The starting design was a nanobody that rested mainly on its first two binding loops, CDR1 and CDR2, against an SgcJ/EcaC family oxidoreductase from Alphaproteobacteria. All structures and binding effects described here were computed, not measured.

Target sequence: MRLARYSVPLLLLTAVVFVRSAMAQDLSPDAATRSEIFALVAAEDKAWNSGNAEEFGARVLPNVVFTNIVGMFTVGREPFLRQHRTIFSTIYKGSTNHQTVQHITLLKPDVAIVDTLSVVRGAQHVLPGIQLIDGAIHTRLEQVLVRRKDGWWVASFHNVAVNPVADQPPPTQ

Starting nanobody: QVQLVESGGGLVQVGGSLRLSCVVSGSDFVIYNVGWYRQAPGKRREMVADINFLDEIKYAGSVKGRFTISRDNAKKTSYLQMNNVKPEDTGVYYCRLSSRETYWGQGTQVTVSS

Predicted starting complex, target first:
């Protein structure tokens, strides 16, 4: 049913109503935007699967904010790349990653959030506190993206390990 | 069981160099942070250097530029290269292995003589 609730950013003027209507414009990503973001995610998977940290971080901003699955926090492209070079040569050497896009939120025409479920198989080492699901590491990755002339860039890279107990409904008894 | 064995301590002259080793057994060494700590007589044990599982390194201000921590995951070993040593570097040096749990070695004595 229509905008029946005139909440009070008043109103008073027709212009106020029009401004609210214009700002309430649907910002769902169009097909081109979705395709570009899917390509960014697929390129991350390809880079992971070849153990290439430089390609994995090819689209991160110089001031990217990064949180890894155990809660370590960095700012900047160089620490992002260094951390990924290390894990690709140590704990995750030879592993594969597959991301499934769960949701894309378009906050502005040039600001998006992409949420993916990531599945990493073949890790040589598993960090303490990480629980495997069907022999794999599952994470929920959220990336904040900003669009520039040459495409989307990663401003924030925030990863969380999936705890299977927390993501499931309680057992029925 | 996790065991840590430090070695390489001894007597060293001021301005000299010494290399400490910490050999670890009974753990998946790669996923642990490794630290070197020291305790001088009558003082608290203090951090000297730390290298985490991502090879990120921290130093105490008093040793920065003189000491170098490293790790060799294949040998399950951490090294502390001590250069340009000073009398205040005298103490027992302990290896610390940490993640969810913390393990300590028995320590190795370093004595800096003038």
């Amino acid at each position: 049913m229509r905008l029946a609730r005139y909440s009070v950013p008043l109103l008073l003027l027709t212009a106020v109503v029009f401004v609210r209507s214009a700002m309430a414009q649907d910002l769902s990503p169009d097909a081109a935007t979705r395709s570009e973001i899917f390509a960014l995610v697929a390129a991350e998977d390809k880079a992971w699967n070849s153990g290439n940290a430089e390609e994995f971080g090819a689209r991160v901003l110089p001031n990217v904010v990064f949180t890894n699955i155990v809660g370590m926090f960095t700012v900047g492209r160089e620490p992002f790349l260094r951390q990924h070079r290390t894990i690709f040569s140590t704990i995750y050497k030879g592993s594969t990653n597959h991301q499934t896009v769960q949701h894309i939120t378009l906050l502005k025409p040039d600001v998006a959030i992409v949420d993916t479920l990531s599945v990493v198989r073949g890790a040589q080492h598993v960090l303490p506190g990480i629980q495997l699901i069907d022999g794999a590491i599952h994470t929920r990755l959220e990336q904040v993206l900003v669009r520039r002339k040459d495409g989307w860039w990663v401003a924030s890279f925030h990863n969380v390990a999936v705890n299977p107990v927390a993501d499931q409904p309680p057992p029925t008894q | 069981q996790v065991q840590l064995v430090e070695s390489g301590g001894g007597l060293v002259q001021v301005g000299g160099s010494l290399r400490l080793s910490c050999v670890v057994s009974g753990s998946d060494f790669v996923i642990y942070n490794v630290g070197w700590y020291r305790q001088a007589p009558g003082k608290r044990r203090e951090m000297v250097a730390d290298i985490n599982f991502l090879d990120e390194i921290k130093y105490a201000g008093s040793v920065k530029g003189r000491f170098t921590i490293s790790r060799d995951n294949a040998k399950k070993t951490s090294y502390l290269q001590m250069n340009n040593v000073k009398p205040e570097d005298t103490g027992v040096y302990y290896c610390r292995l940490s993640s969810r749990e913390t393990y300590w070695g028995q320590g190795t004595q370093v004595t800096v003589s003038s």

Residues are numbered sequentially along each chain, without an antibody numbering scheme. In CDR1, the binder's D28 hydrogen-bonded to the target's H125, V30 lay against the same histidine, and I31 covered H125, L127 and P128, all in one target loop. In CDR2, F53 sat among the target's hydrophobic V70, M72, I91 and L127, while L54 touched M72 and Q83. The L54 backbone and E56 hydrogen-bonded to T86 and Q83, respectively, in a target helix, and D55 leaned on T86. From CDR3, R100 reached the target's P128. This design served as the initial baseline, the best so far, on which swaps were made.

The first design, V30I + D55E + T102S, was predicted to stabilize the complex and became the baseline. Valine at binder position 30 had touched only the target's H125, whereas isoleucine, one carbon larger, also reached T90 and I91. E55 rested on the target's T86 as the aspartate had, and position 102 in CDR3 had no steady contact before or after. The backbone hydrogen bond from L54 to T86 was lost. The wider nonpolar contact of I30 was a plausible source of the gain, although the swaps were not tested separately.

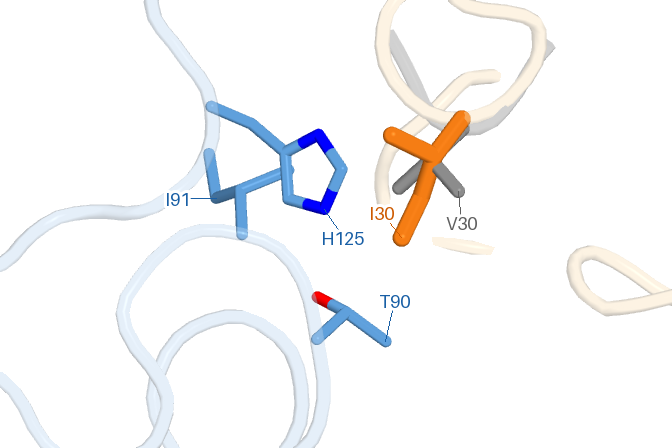
V30I is shown beside target T90, I91 and H125, with the old side chain in gray, the new one in orange and target residues in blue. Each close-up shows one of several predicted models, with close polar atoms joined by dashes; the description keeps to bonds found in a majority of the models.

With I31V + E55K + S99G, computed binding went up, and all three swaps were carried forward. The smaller V31 kept the contacts that isoleucine had in the baseline, with the target's H125, V126, L127 and P128. K55 gave up the contact with T86, and G99 in CDR3 only grazed P128, like the serine before it. Elsewhere, the binder's F53 regained the contact with V70 seen at the start. Trimming CDR1 may have let the loops settle more snugly, but the contacts offered no clear explanation.

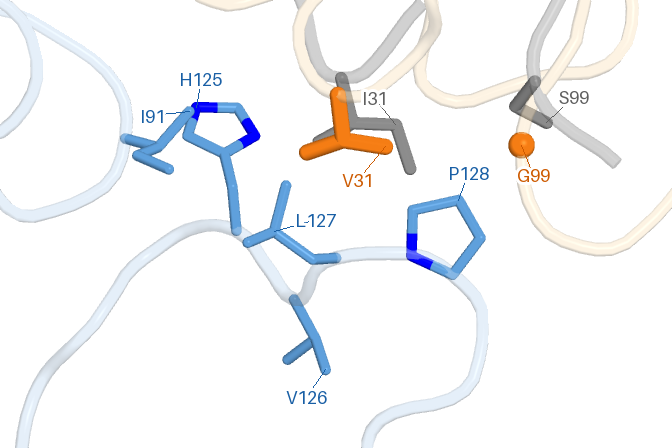
I31V and S99G are shown with target I91 and the H125 to P128 stretch.

D28E + I30L was predicted to destabilize the complex greatly, and the baseline stayed. D28 had hydrogen-bonded to the target's H125, and I30 had lain against I91 and H125. The variant could not be placed reliably on the target, so its new contacts were unknown. Both swaps look conservative, yet glutamate carries its charge one carbon farther out, and leucine branches farther from the backbone than isoleucine. Either could have upset the fit around the histidine.

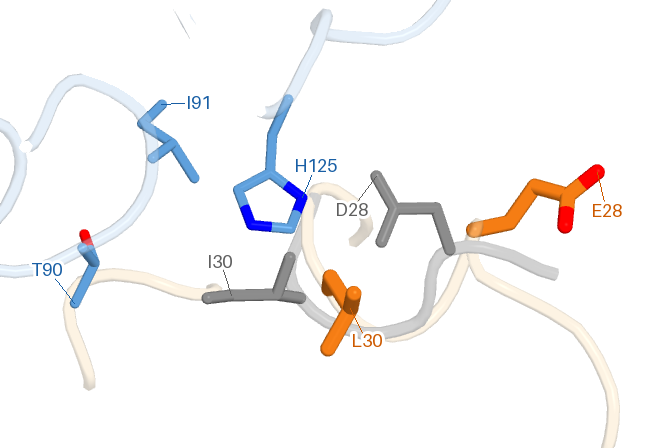
I30L and D28E are overlaid on the earlier design's pose, near target T90, I91 and H125.

D28N + F53I sent computed binding sharply down and was not kept. No dependable binding arrangement emerged. Asparagine preserves the size of D28 but removes the charge from the partner of the target's H125. Isoleucine replaces the broad ring of F53, which had spanned the target's V70, M72, I91 and L127, with a smaller branched group. Two separate anchors changed at once, so the loss could not be assigned to either.

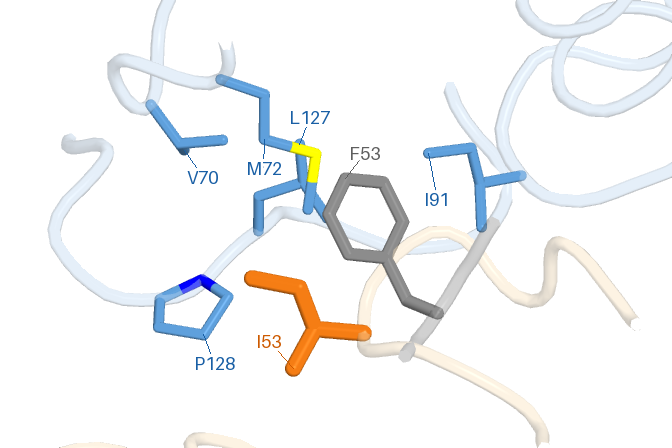
F53I is shown among target V70, M72, I91, L127 and P128.

Next came K55E + R100I, which raised computed binding and became the new baseline. In CDR3, arginine had only brushed the target's P128 and G129, while isoleucine packed against both. Proline and glycine offer no charged partner for arginine, so a compact hydrophobic side chain probably suited that surface better. Position 55 had no steady contact as either lysine or glutamate. This pointed to I100 as the likelier contributor, though an effect of the charge reversal could not be excluded.

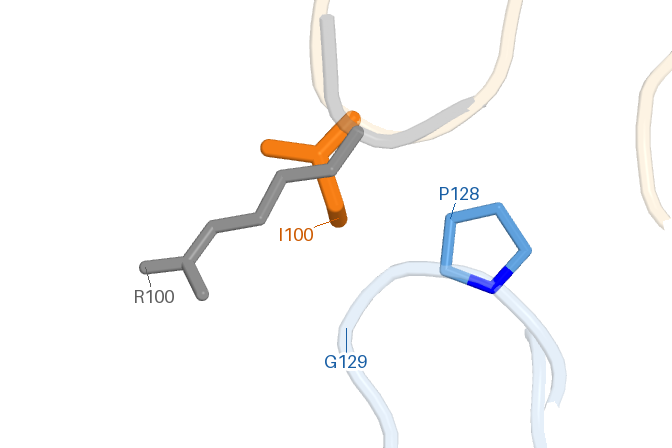
R100I is shown next to target P128 and G129.

For V31L + E56D + I100R, the prediction was a much less stable complex, and the baseline held. The binder's V31 had fitted along the target's H125 to P128, I100 had covered P128 and G129, and E56 had lightly touched M72, R82 and Q83. The variant's placement was too uncertain to read contacts from. Restoring arginine presumably gave up the packing of I100, but earlier designs had docked with R100. That left suspicion on the differently branched L31, the shorter D56, or the combination.

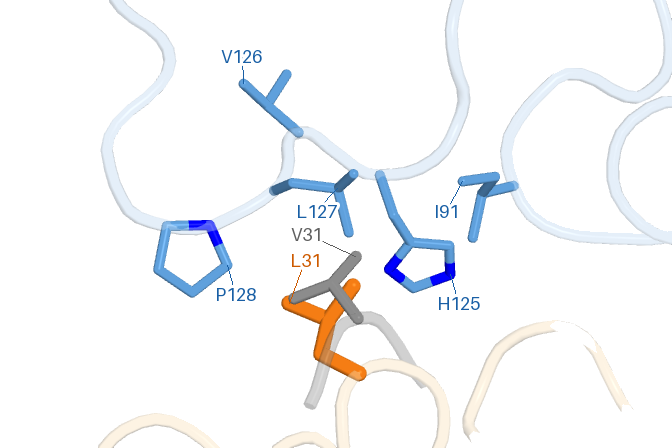
V31L is shown against target I91, H125, V126, L127 and P128.

Computed binding fell steeply with I30L + V31A + N52L, which was discarded. The binder's I30 and V31 had together covered the target's I91 and the H125 to P128 stretch, while N52 in CDR2 had only skimmed M72. With no trustworthy pose for the variant, any explanation was an inference. Alanine would remove much of the surface that V31 offered the loop, and leucine would reshape its neighbor. The effect of making position 52 hydrophobic could not be separated from these.

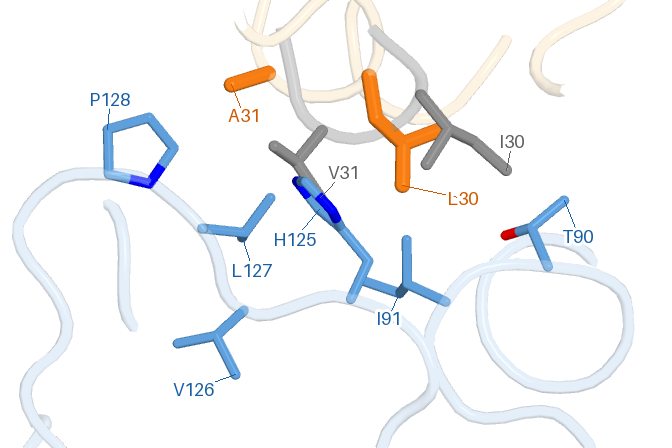
V31A and I30L are shown with target T90, I91 and H125 to P128.

L54V + E56S was predicted to destabilize the complex, so the baseline was retained. In CDR2, L54 had packed against the target's M72, Q83 and T86; the shorter valine kept the first two but lost T86, which the binder's E55 now touched instead. Serine at 56 retained only a faint contact with R82, where glutamate had also brushed M72 and Q83. Both swaps reduced the reach of the loop toward the target helix, and the loss of a negative charge near R82 may have added to the cost.

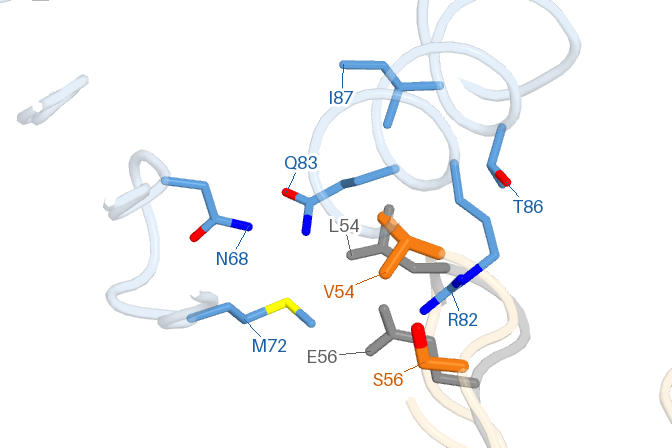
L54V and E56S are shown with target N68, M72, R82, Q83, T86 and I87.

A large drop in computed binding followed D28H + E55Y + I100V, and these swaps were left behind. The variant found no convincing position on the target. Histidine put a bulkier, largely neutral ring where D28 had bonded to the target's H125, and valine shortened the side chain covering P128 and G129. Tyrosine added bulk at position 55, which had no steady contact. Disruption of the H125 hydrogen bond was one reasonable explanation among several.

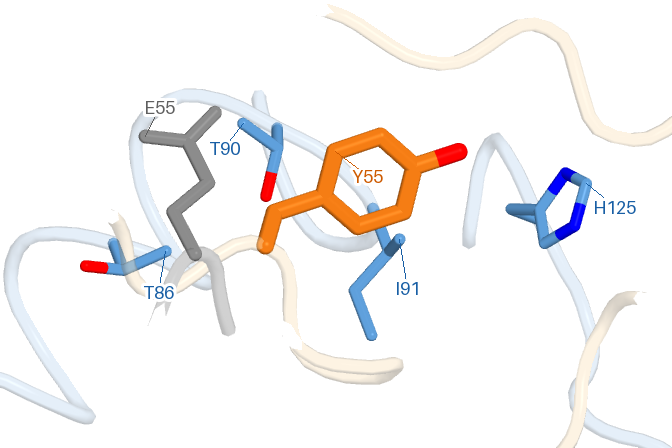
E55Y is shown near target T86, T90, I91 and H125.

D28F + V31T + E56Q strongly destabilized the modelled complex and did not replace the baseline. Its binding mode was unresolved. Phenylalanine cannot make the side-chain hydrogen bond that D28 made to the target's H125. Threonine resembles V31 in shape but would present a hydroxyl to the largely nonpolar V126, L127 and P128. Glutamine removed the charge of E56 near the target's R82, so each swap changed the chemistry of an existing contact.

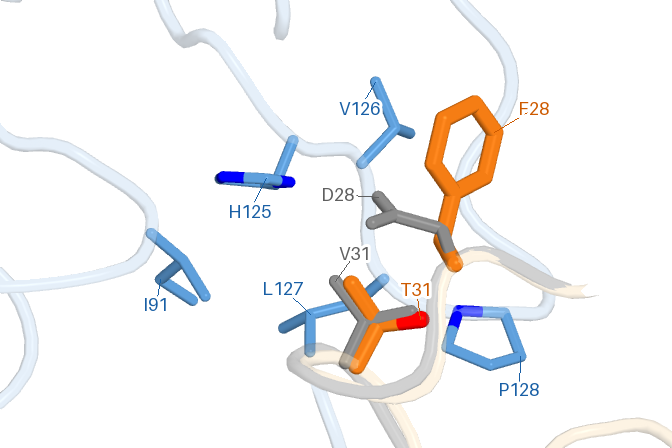
V31T and D28F are overlaid on the earlier design's pose, with target I91 and H125 to P128.

With I30V + F53L + E56S, computed binding went far down, and the baseline was unchanged. No reliable pose was obtained. Valine at 30 had been compatible with docking in the starting design, as had serine at 56 in the L54V + E56S design. F53L was therefore the main suspect, since leucine may not fill the space among the target's V70, M72, I91 and L127 as the ring did. Three smaller side chains could also have cost more together than apart.

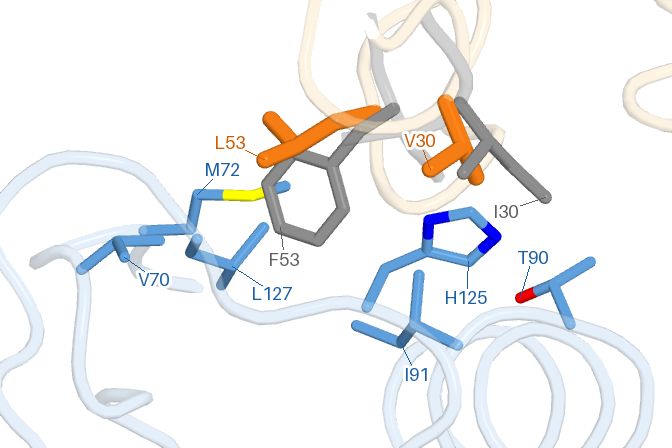
F53L and I30V are shown with target V70, M72, T90, I91, H125 and L127.

Y32I + E56L + I100W was set aside after a large predicted loss of stability. In the baseline, Y32 from CDR1 and I100 from CDR3 both pressed on the target's P128. The variant's contacts could not be established. Aromatic rings often stack well on proline, and isoleucine at 32 would give that up, while tryptophan at 100 may have been too large. Leucine at 56 also put a hydrophobic group near the target's polar R82 and Q83.

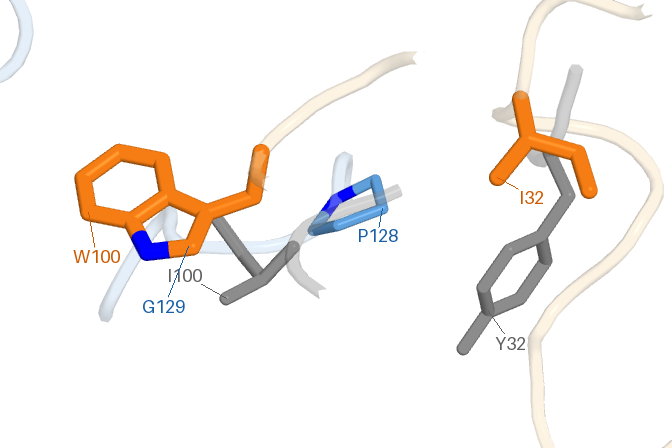
I100W and Y32I are shown beside target P128 and G129.

L54Y + E55D + I100E lowered computed binding drastically and was dropped. This variant also lacked a credible docked structure. Tyrosine may have crowded the site that L54 occupied against the target's M72, Q83 and T86, and glutamate at 100 would replace nonpolar packing on P128 and G129 with an unpaired charge. Aspartate at 55 was a less likely cause, having been present in the starting design.

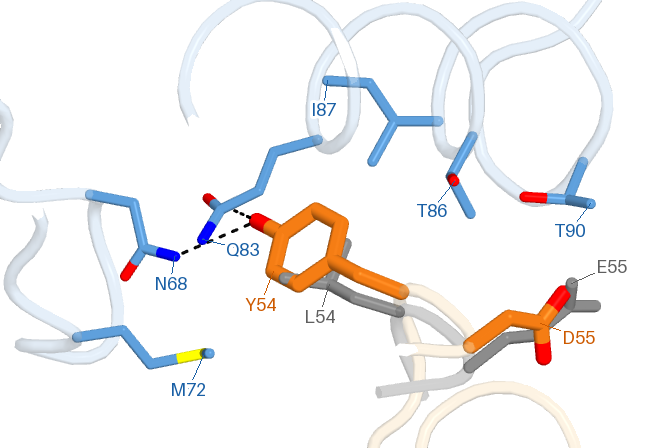
L54Y and E55D are shown with target N68, M72, Q83, T86, I87 and T90.

The complex was predicted to be far less stable with Y32N + F53V + L54P, leaving the baseline in place. The binder's Y32 had rested on the target's P128, F53 on the hydrophobic patch around M72, and L54 on M72 and the helix. All three became smaller, and proline could also have distorted the CDR2 backbone. The variant had no well-defined pose, consistent with losing packing in both loops.

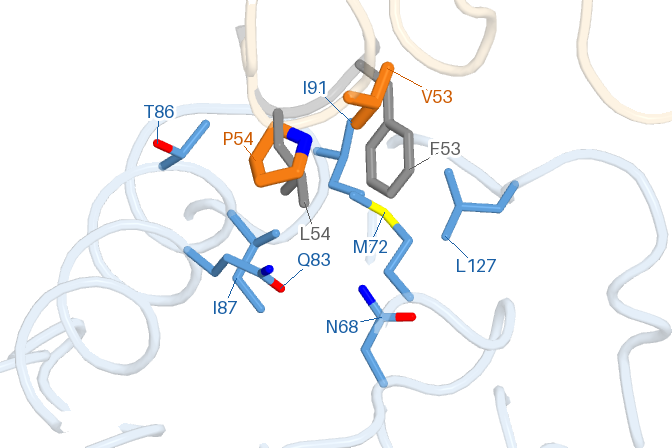
F53V and L54P are overlaid on the earlier design's pose, with target N68, M72, Q83, T86, I87, I91 and L127.

D28E + I30L was then tried on the baseline that now carried I100, and computed binding again fell sharply. As before, the D28 hydrogen bond and the I30 packing around the target's H125 gave way to an uncertain placement. The closer CDR3 contact evidently did not compensate for this pair, and it was not adopted.

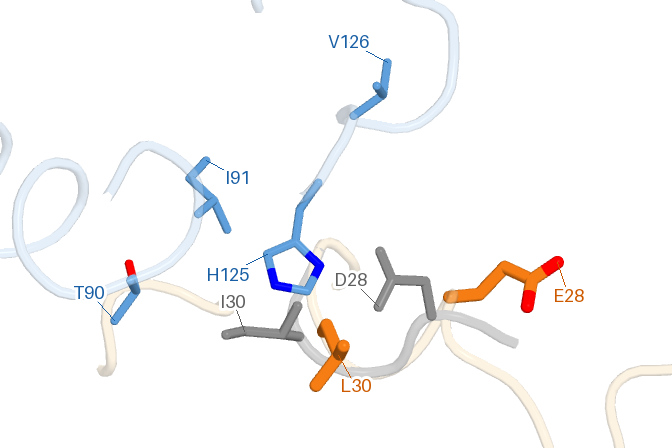
I30L and D28E are overlaid on the earlier design's pose, beside target T90, I91, H125 and V126.

The best design overall was the one produced by K55E + R100I. Relative to the start, it carried V30I + I31V + D55E + S99G + R100I + T102S. Its predicted binding was far better than that of the starting nanobody, although confidence in the modelled interface was only moderate.

Final nanobody: QVQLVESGGGLVQVGGSLRLSCVVSGSDFIVYNVGWYRQAPGKRREMVADINFLEEIKYAGSVKGRFTISRDNAKKTSYLQMNNVKPEDTGVYYCRLSGIESYWGQGTQVTVSS

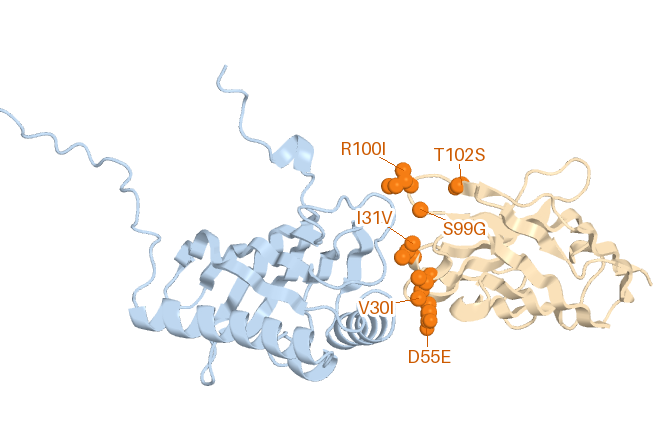
The whole final complex is shown with the target in pale blue, the binder in pale orange and the side chains that differ from the start as orange spheres.

The predictions favored a binder that held the target's H125 to G129 loop with closely fitting side chains: aspartate at 28 to hydrogen-bond with H125, isoleucine at 30 to bridge H125 and I91, valine at 31 along the loop, and tyrosine at 32 and isoleucine at 100 against P128. In CDR2, they favored phenylalanine at 53 for the target's V70, M72, I91 and L127 patch, and leucine at 54 to reach M72, Q83 and T86. Position 55 accepted either charge, while glutamate at 56 was worth retaining despite its light contacts. The changes to avoid were replacing D28, shrinking Y32, F53 or L54, putting leucine at 30 or 31, and placing charge or great bulk at 100. Because swaps always came in groups, these preferences were inferences from combinations, and none was established for a single residue alone.